Substitutions in a minibinder against rhodanese-like protein P15

The target is rhodanese-like protein P15 from Pseudomonadota, or possibly one domain of it.

Target sequence: MTKSVRNLAPQDAFHFLQKNPQAVLIDVRSEMEFLFVGHPKEALTIPWRDDPDWEINPDFLCRVRRATSLNRPVLLICRSGHRSLEAGQYLQANGFSAVYNVAHGFEGDLNDQHRRSSLNGWRFDGLPWEQI

Starting binder sequence: SFRRRRAELWARWKEAAAELLALLEAGRFLPGDVFTFEKPGGSGFEAEAREGSVVLAFRLASPDNPEYAGRPSSVNIISPETLKAALREVLAR

In silico complex, binder last:
């Protein structure tokens, strides 16, 4: 079993998805983030953690298994890369062989003025995404 | 209880969405007006009406990561028509 989930920059993740039509992109952010902040155009929504308690979604593994299979590549994205790395490690521990984390996530890291999407991230890179 | 608590939160979102949608449809969400939905310890949003647009700020609860410490996730500028469509989507779920 691998010990780490491989990180991909958002542009590399997008190219990977284009080259591998069996791969899936899973947005593990809360449903409210997906709907109200915006999301990658091709992403499936399967929250890793959500309101009100921010505990791990007990249906996460089941929903991922319904969306894909253990041997198909799974790319995970969240707000800035932390939740999706945790979810990726969980999937690897549960038999998924090709798990990738999208570095910096959808919104990217905070800058010095506490704003996102000004340094990095899927949205900053201009990759396909939808508002609402 | 995860599913039950999540269903309860979603019901509260639907109530807030219906209220904001009604204001928008009635033309009663005018420049400078602010609509806020949040609960203690939970996620929320703030919508501020502008001329021809709405500034939408989404906030996450502050879980175990410092980046959730009560600051907005991002600020989105959307049209009133796009916001109405999103609110109808919430109500349809």
């Amino acid at each position: 079993m691998t010990k780490s989930v491989r990180n991909l920059a958002p542009q590399d993740a997008f190219h990977f998805l284009q080259k591998n039509p069996q791969a899936v992109l899973i947005d593990v952010r809360s449903e409210m983030e997906f709907l109200f902040v915006g999301h990658p155009k091709e992403a499936l929504t399967i929250p890793w953690r959500d309101d009100p308690d921010w505990e791990i979604n007990p249906d996460f593994l089941c929903r991922v298994r319904r969306a894909t299979s253990l041997n198909r590549p799974v790319l995970l994205i969240c707000r800035s890369g932390h939740r999706s790395l945790e979810a990726g490690q969980y999937l690897q521990a549960n038999g998924f062989s090709a798990v990738y984390n999208v570095a910096h996530g959808f919104e990217g890291d905070l800058n010095d003025q506490h704003r996102r999407s000004s340094l990095n991230g899927w949205r900053f890179d201009g990759l396909p995404w939808e508002q609402i | 209880s995860f599913r039950r608590r999540r269903a309860e939160l979603w019901a509260r979102w639907k109530e807030a969405a219906a209220e904001l949608l009604a204001l928008l449809e009635a033309g009663r969400f005018l420049p400078g007006d602010v609509f806020t939905f949040e609960k203690p310890g939970g996620s929320g949003f703030e919508a501020e009406a502008r001329e021809g647009s709405v500034v939408l700020a989404f906030r996450l609860a502050s879980p175990d990561n410092p980046e959730y410490a009560g600051r907005p996730s991002s600020v989105n500028i959307i049209s009133p028509e796009t916001l109405k469509a999103a609110l109808r989507e919430v109500l349809a779920r």

All structures and binding outcomes here come from computation, and none has been measured.

1. Should the starting binder, our first template, receive Y to S at position 68 and R to K at position 71, recognition of the target is predicted to continue largely unaltered. Both positions lie in a binder loop. Y68 rests against target R79 and R83 and hydrogen-bonds to R83, whereas the small S68 only hydrogen-bonds to R79. K71 packs and hydrogen-bonds with target H114, which R71 merely grazes. Gains and losses may cancel, and the template stays.

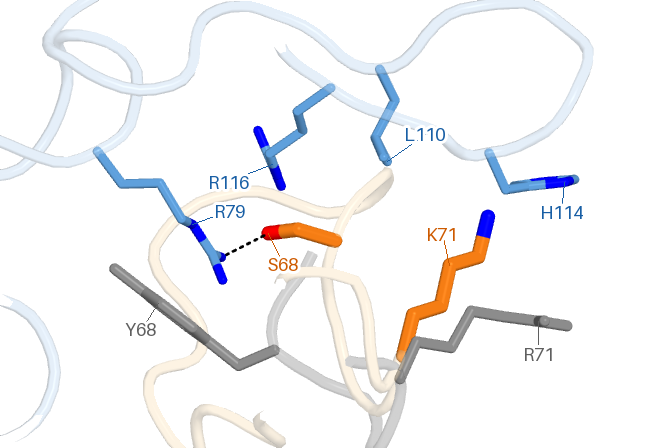
Y to S at position 68 and R to K at position 71 near target R79, L110, H114 and R116, with the old binder overlaid on the new pose, old side chains gray, new ones orange and target residues blue. The close-ups each come from a single predicted structure, whose polar contacts are dashed; the discussion ignores those that don't recur across predictions.

2. The next variant carries L to I at position 60 and E to H at position 67, and is predicted to bind about as well as the template. In the loop, I60 keeps leucine's contacts with target E33 and W54 and adds R79. H67 gives up glutamate's salt bridge to target R79 and hydrogen bond to S80, leaning on H82 instead, so that bridge appears replaceable. Neither substitution is kept.

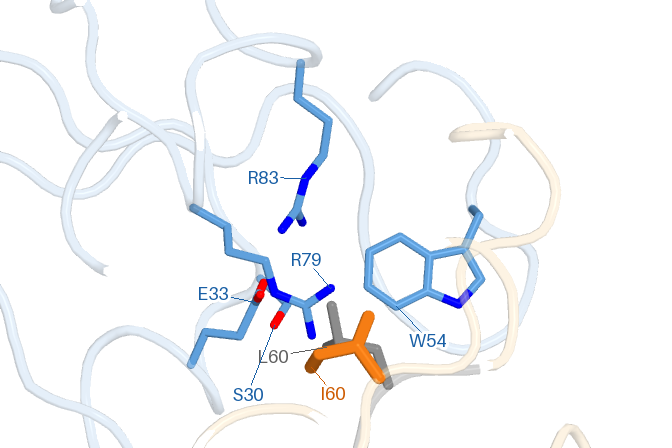
L to I at position 60, with target S30, E33, W54, R79 and R83.

3. With E to D at position 67 and I to S at position 78, the modelled bond with the target is about as strong as in the template. The shorter D67 moves its salt bridge from target R79 to R83 and still hydrogen-bonds to S80. On strand 4, S78 loses isoleucine's faint contact with target Q131. The binder loop gains backbone hydrogen bonds to target R79 and R116, yet without evident benefit, and the template stands.

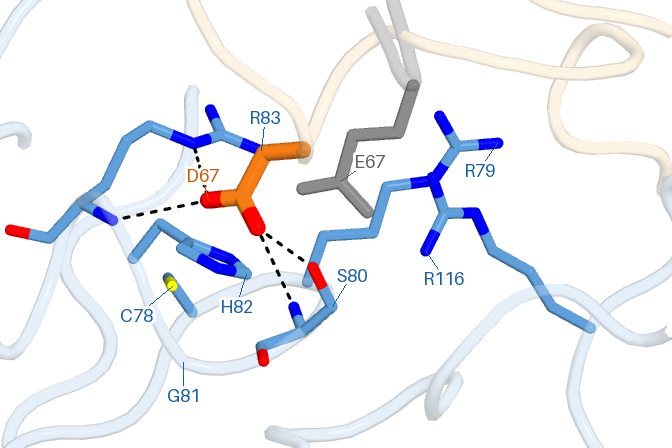
E to D at position 67, with the old binder overlaid on the new pose, beside target C78 through R83 and R116.

4. Once S to R at position 73 and I to T at position 77 are made, the predicted interaction is roughly preserved. These strand 4 positions are only lightly engaged. S73 skims target V37, R79, E107 and R116, and R73 finds no lasting partner. T77, like I77, just brushes target Q131. There is probably little to lose here, and the template is unchanged.

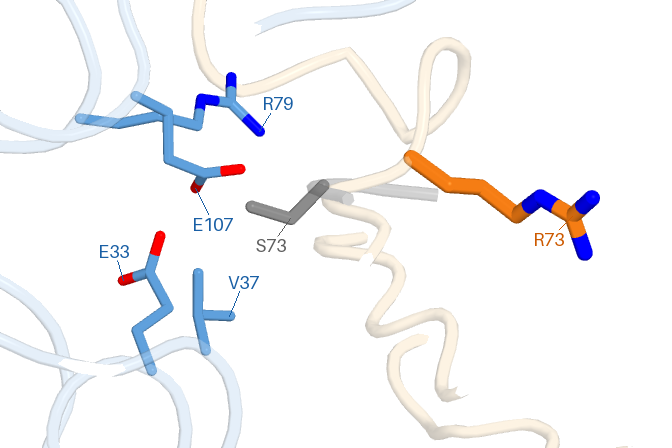
S to R at position 73, with target E33, V37, R79 and E107.

5. The binder bearing I to A at position 78 and A to S at position 86 is expected to stick to the target about as well as the template. A78 remains at the fringe of target Q131. On helix 2, A86 touches target I132, while S86 touches F36. Trading one small side chain for another seems only to relocate the contact, and both substitutions are set aside.

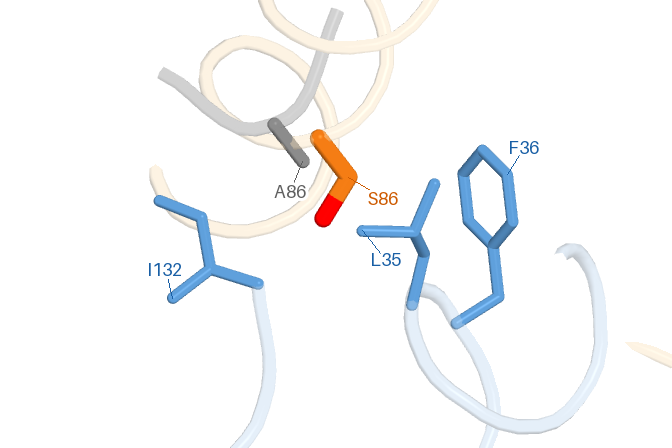
A to S at position 86, with target L35, F36 and I132.

6. Here's the takeaway for K to D at position 39 and E to D at position 67: predicted binding improves. On strand 1, K39 lies against target P52, whereas D39 sits near the like-charged target D51. D67 touches target H82 but loses glutamate's bonds to R79 and S80. These local changes do not explain the gain. New contacts elsewhere may contribute: binder F45 meets target F36, and binder S73 and S74 hydrogen-bond to target R79 and S117, respectively. Both substitutions enter the template, with neither credited alone.

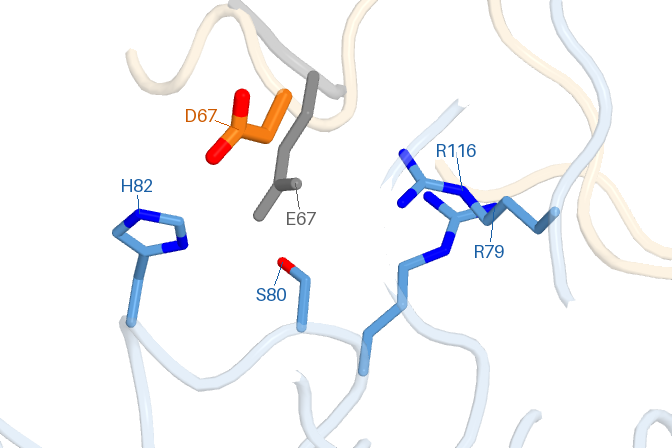
E to D at position 67, with target R79, S80, H82 and R116.

7. Should R to L at position 71 and S to Q at position 74 be made, recognition is predicted to deteriorate. R71 now lies against target L110 and hydrogen-bonds to H114, which leucine hardly reaches. On strand 4, S74 hydrogen-bonds to target E107 and S117, while the longer Q74 turns to V37 and R123. Binder N76 loses its own bond to target R123, suggesting that glutamine disturbs a polar network suited to serine. The template is retained.

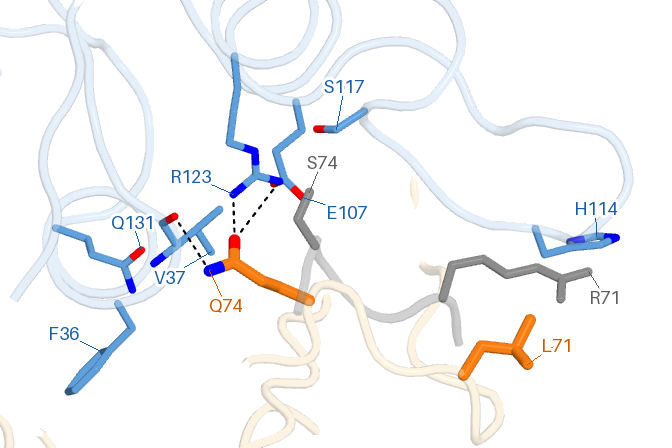
S to Q at position 74 and R to L at position 71, with target V37, E107, H114, S117 and R123.

8. A variant with D to L at position 39 and L to H at position 56 is modelled as a weaker binder than the template. L39 removes the like-charge pairing with target D51 but makes no stable contact. On strand 3, H56 still touches target F36, yet binder W13 and F45 lose that ring. Polar histidine may suit this hydrophobic cluster less well than leucine, though its effect is not isolated. Neither substitution is kept.

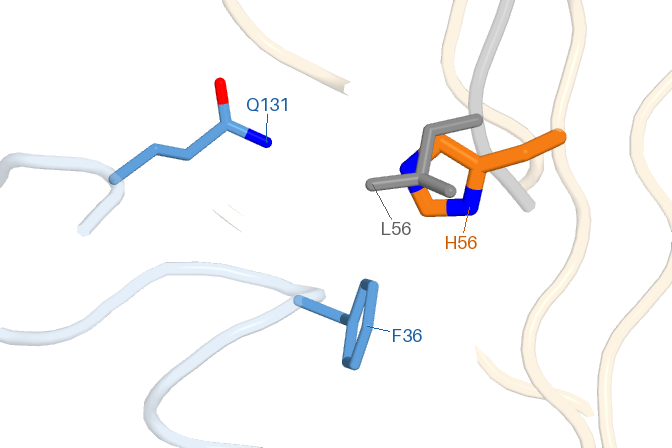
L to H at position 56, with target F36 and Q131.

9. With L to K at position 56 and R to Y at position 71, the computed bond with the target is weaker than in the template. K56 hydrogen-bonds to the backbone of target F36 in place of leucine's nonpolar packing. Y71 loses arginine's hold on target L110 and H114, and binder S73 loses its bond to target E107. Either substitution could be responsible, and the template stays.

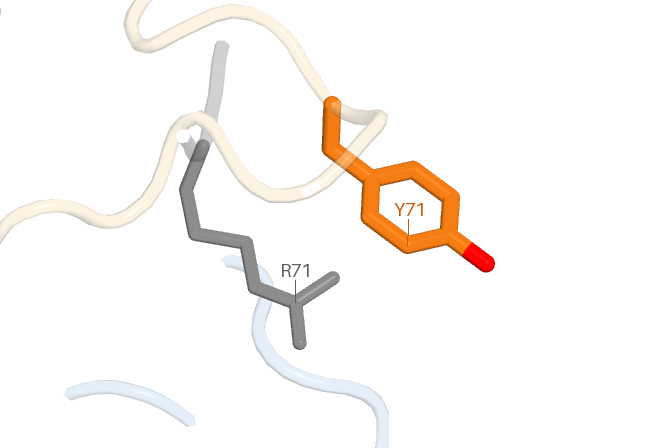
R to Y at position 71, with the old binder overlaid on the new pose and no target residue close enough to draw.

10. Once N to R at position 76 and A to L at position 85 are made, the interaction is expected to remain near the template's strength. On strand 4, N76 hydrogen-bonds to target R123, Q131 and the backbone of F36 and V37. R76 instead lies along target Q131 and bonds to the I132 backbone. On helix 2, L85 loses alanine's contact with target I132. The binder shifts, shedding some packing against target F36 while its D64 gains a salt bridge to target R83, perhaps in compensation. The pair is not adopted.

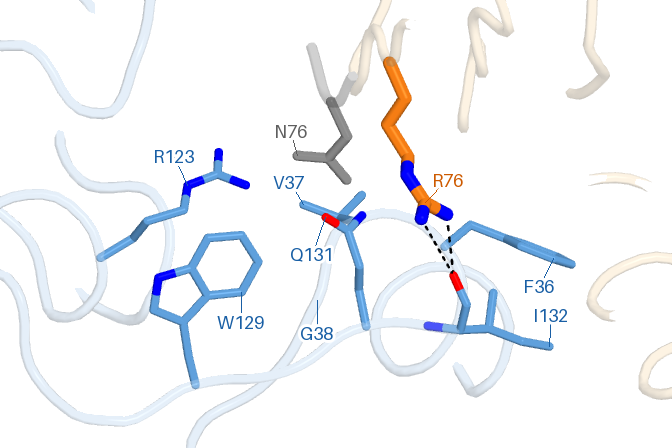
N to R at position 76, with target F36, V37, R123, Q131 and I132.

11. The binder bearing F to S at position 45 and S to K at position 73 is predicted to stick worse than the template. On strand 2, serine cannot reproduce phenylalanine's packing against target F36, and binder W13 loses that contact too. K73 forfeits serine's hydrogen bonds to target R79 and E107. Both the nonpolar and the polar losses plausibly matter, and the template stands.

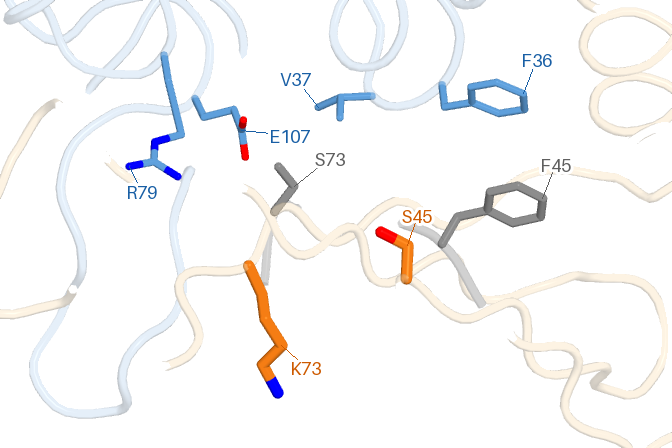
S to K at position 73 and F to S at position 45, with target F36, V37, R79 and E107.

12. For W to I at position 10 and S to E at position 74, the takeaway is that predicted binding deteriorates sharply. In the template, W10 on helix 1 covers target E31 and M32, and S74 hydrogen-bonds to target E107 and S117. The variant cannot be placed reliably on the target, so its contacts are unknown. Removing a broad ring and putting an acid beside target E107 are both possible causes. Neither substitution is kept.

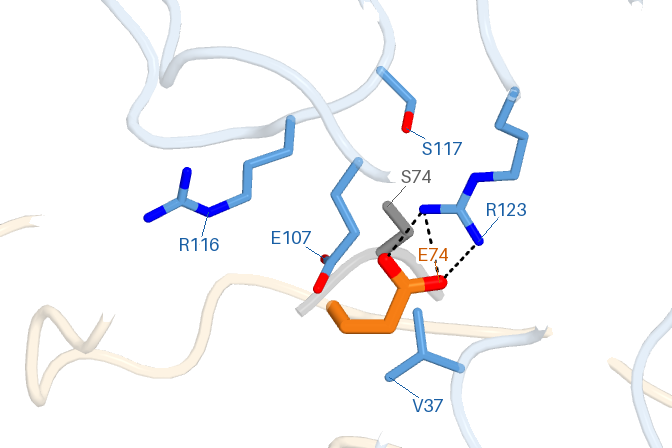
S to E at position 74, with target V37, E107, R116, S117 and R123.

13. Should R to D at position 71 and S to E at position 73 be made, recognition is expected to continue much as before. D71 leaves target L110 and H114 for glancing contact with R79 and R116. E73 loses serine's hydrogen bonds and only grazes target R79. General attraction between these acids and the target's arginines may offset the losses. The template is unchanged.

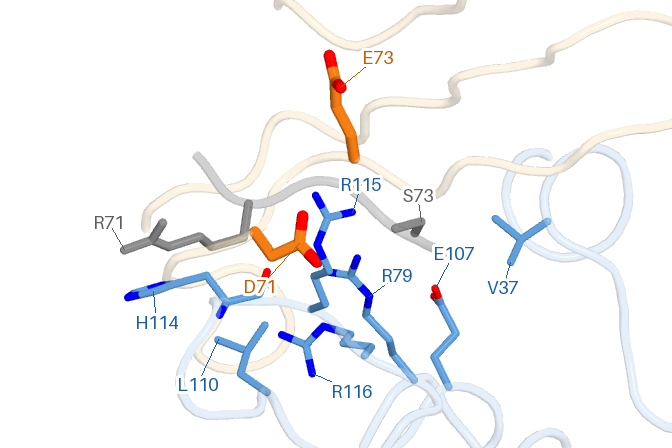
R to D at position 71 and S to E at position 73, with target R79, E107, L110, H114 and R116.

14. A variant with L to R at position 9 and F to I at position 45 is modelled as neither clearly stronger nor weaker than the template. On helix 1, L9 touches target D51 and P52. R9 forms salt bridges with target D50 and D51, but binder R6 loses its bridge to D50, so the net gain may be small. I45 preserves the packing against target F36, suggesting that an aromatic ring is not essential at this binder position. The template stays.

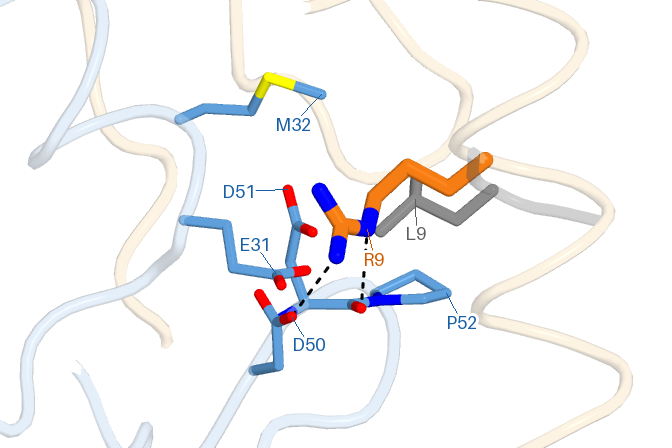
L to R at position 9, with target E31, M32, D50, D51 and P52.

15. With W to L at position 13 and Y to D at position 68, the predicted bond with the target is far stronger than in the template. On helix 1, L13 keeps tryptophan's contacts with target M32 and F36. D68 gives up tyrosine's packing against target R83 and has no settled partner. Elsewhere, binder F2, W10 and P63 gain contact with target D50, L35 and W54, respectively. The smaller leucine may let the helix seat better, and aspartate may suit the target's arginine-rich surface, but the contacts do not fully explain so large a gain. Both substitutions enter the template.

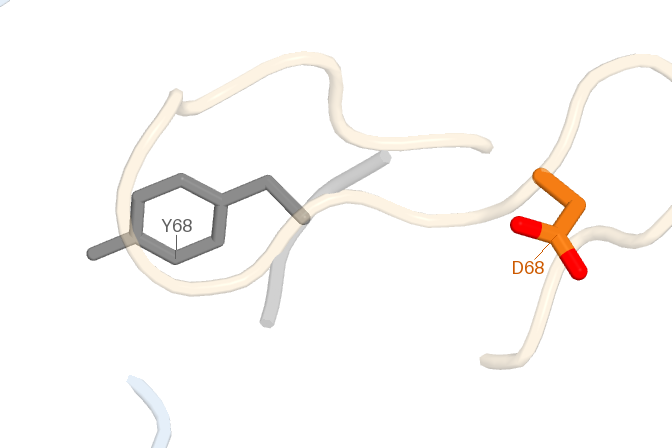
Y to D at position 68, with the old binder overlaid on the new pose and no target residue near enough to show.

16. Once N to H at position 65 and A to I at position 86 are made, the modelled interaction is strengthened. In the loop, H65 keeps asparagine's hydrogen bond to target R116 and trades the one to S80 for packing against R79. Where A86 scarcely reaches target L35 and I132, the larger I86 nestles against L35, F36, Q131 and I132, apparently filling a mostly nonpolar space. Binder D68 also gains a salt bridge to target R116. Both substitutions are carried forward, their separate contributions unknown.

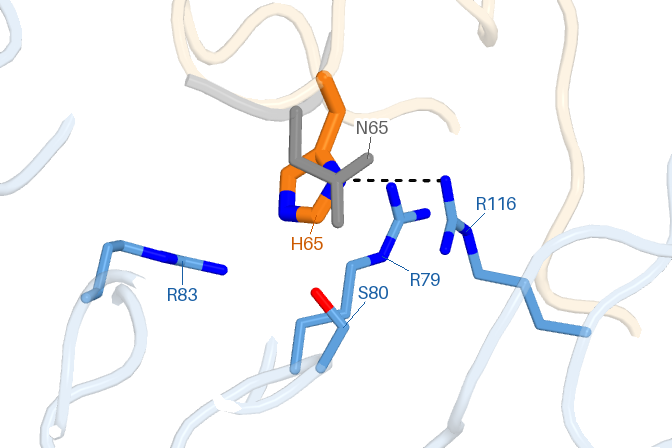
N to H at position 65, with target R79, S80, R83 and R116.

The best design combines the substitutions of rounds 6, 15 and 16, giving the binder L13, D39, H65, D67, D68 and I86. It is predicted to bind far better than the start, with a confidently modelled interface.

Final sequence: SFRRRRAELWARLKEAAAELLALLEAGRFLPGDVFTFEDPGGSGFEAEAREGSVVLAFRLASPDHPDDAGRPSSVNIISPETLKAILREVLAR

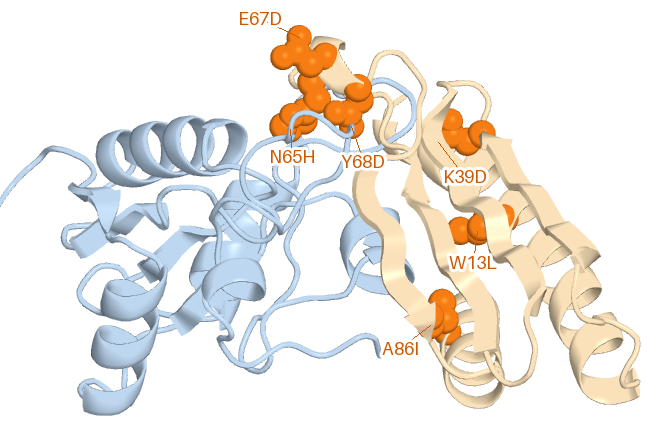
The final complex, with the target pale blue, the binder pale orange and side chains that differ from the start as orange spheres.

The predictions favor a hydrophobic surface around target M32, L35, F36 and V37, supplied by binder W10, L13, F45, L56, F58, I86 and V90. Leucine suffices at position 13, isoleucine is tolerated at 45, and isoleucine at 86 extends the packing to target Q131 and I132. Binder F2 and L9 add nonpolar contact with the target loop from D50 to P58, and binder L60 and P63 rest against its W54.

Around this core, they favor largely complementary polar groups. Binder R5 meets target D53 and E55, binder R6 and R93 meet target E31, and binder H65 and the acidic D68 engage target R79 and R116. On strand 4, the compact S73, S74 and N76 provide hydrogen bonds to target R79, E107, R116 and R123.

The predictions argue against polar or charged residues at binder positions 45 and 56, longer polar residues at 74, leucine or tyrosine at 71, and loss of the ring at 10. Each of these warnings rests on paired substitutions, so it marks a risk whose individual cost remains uncertain.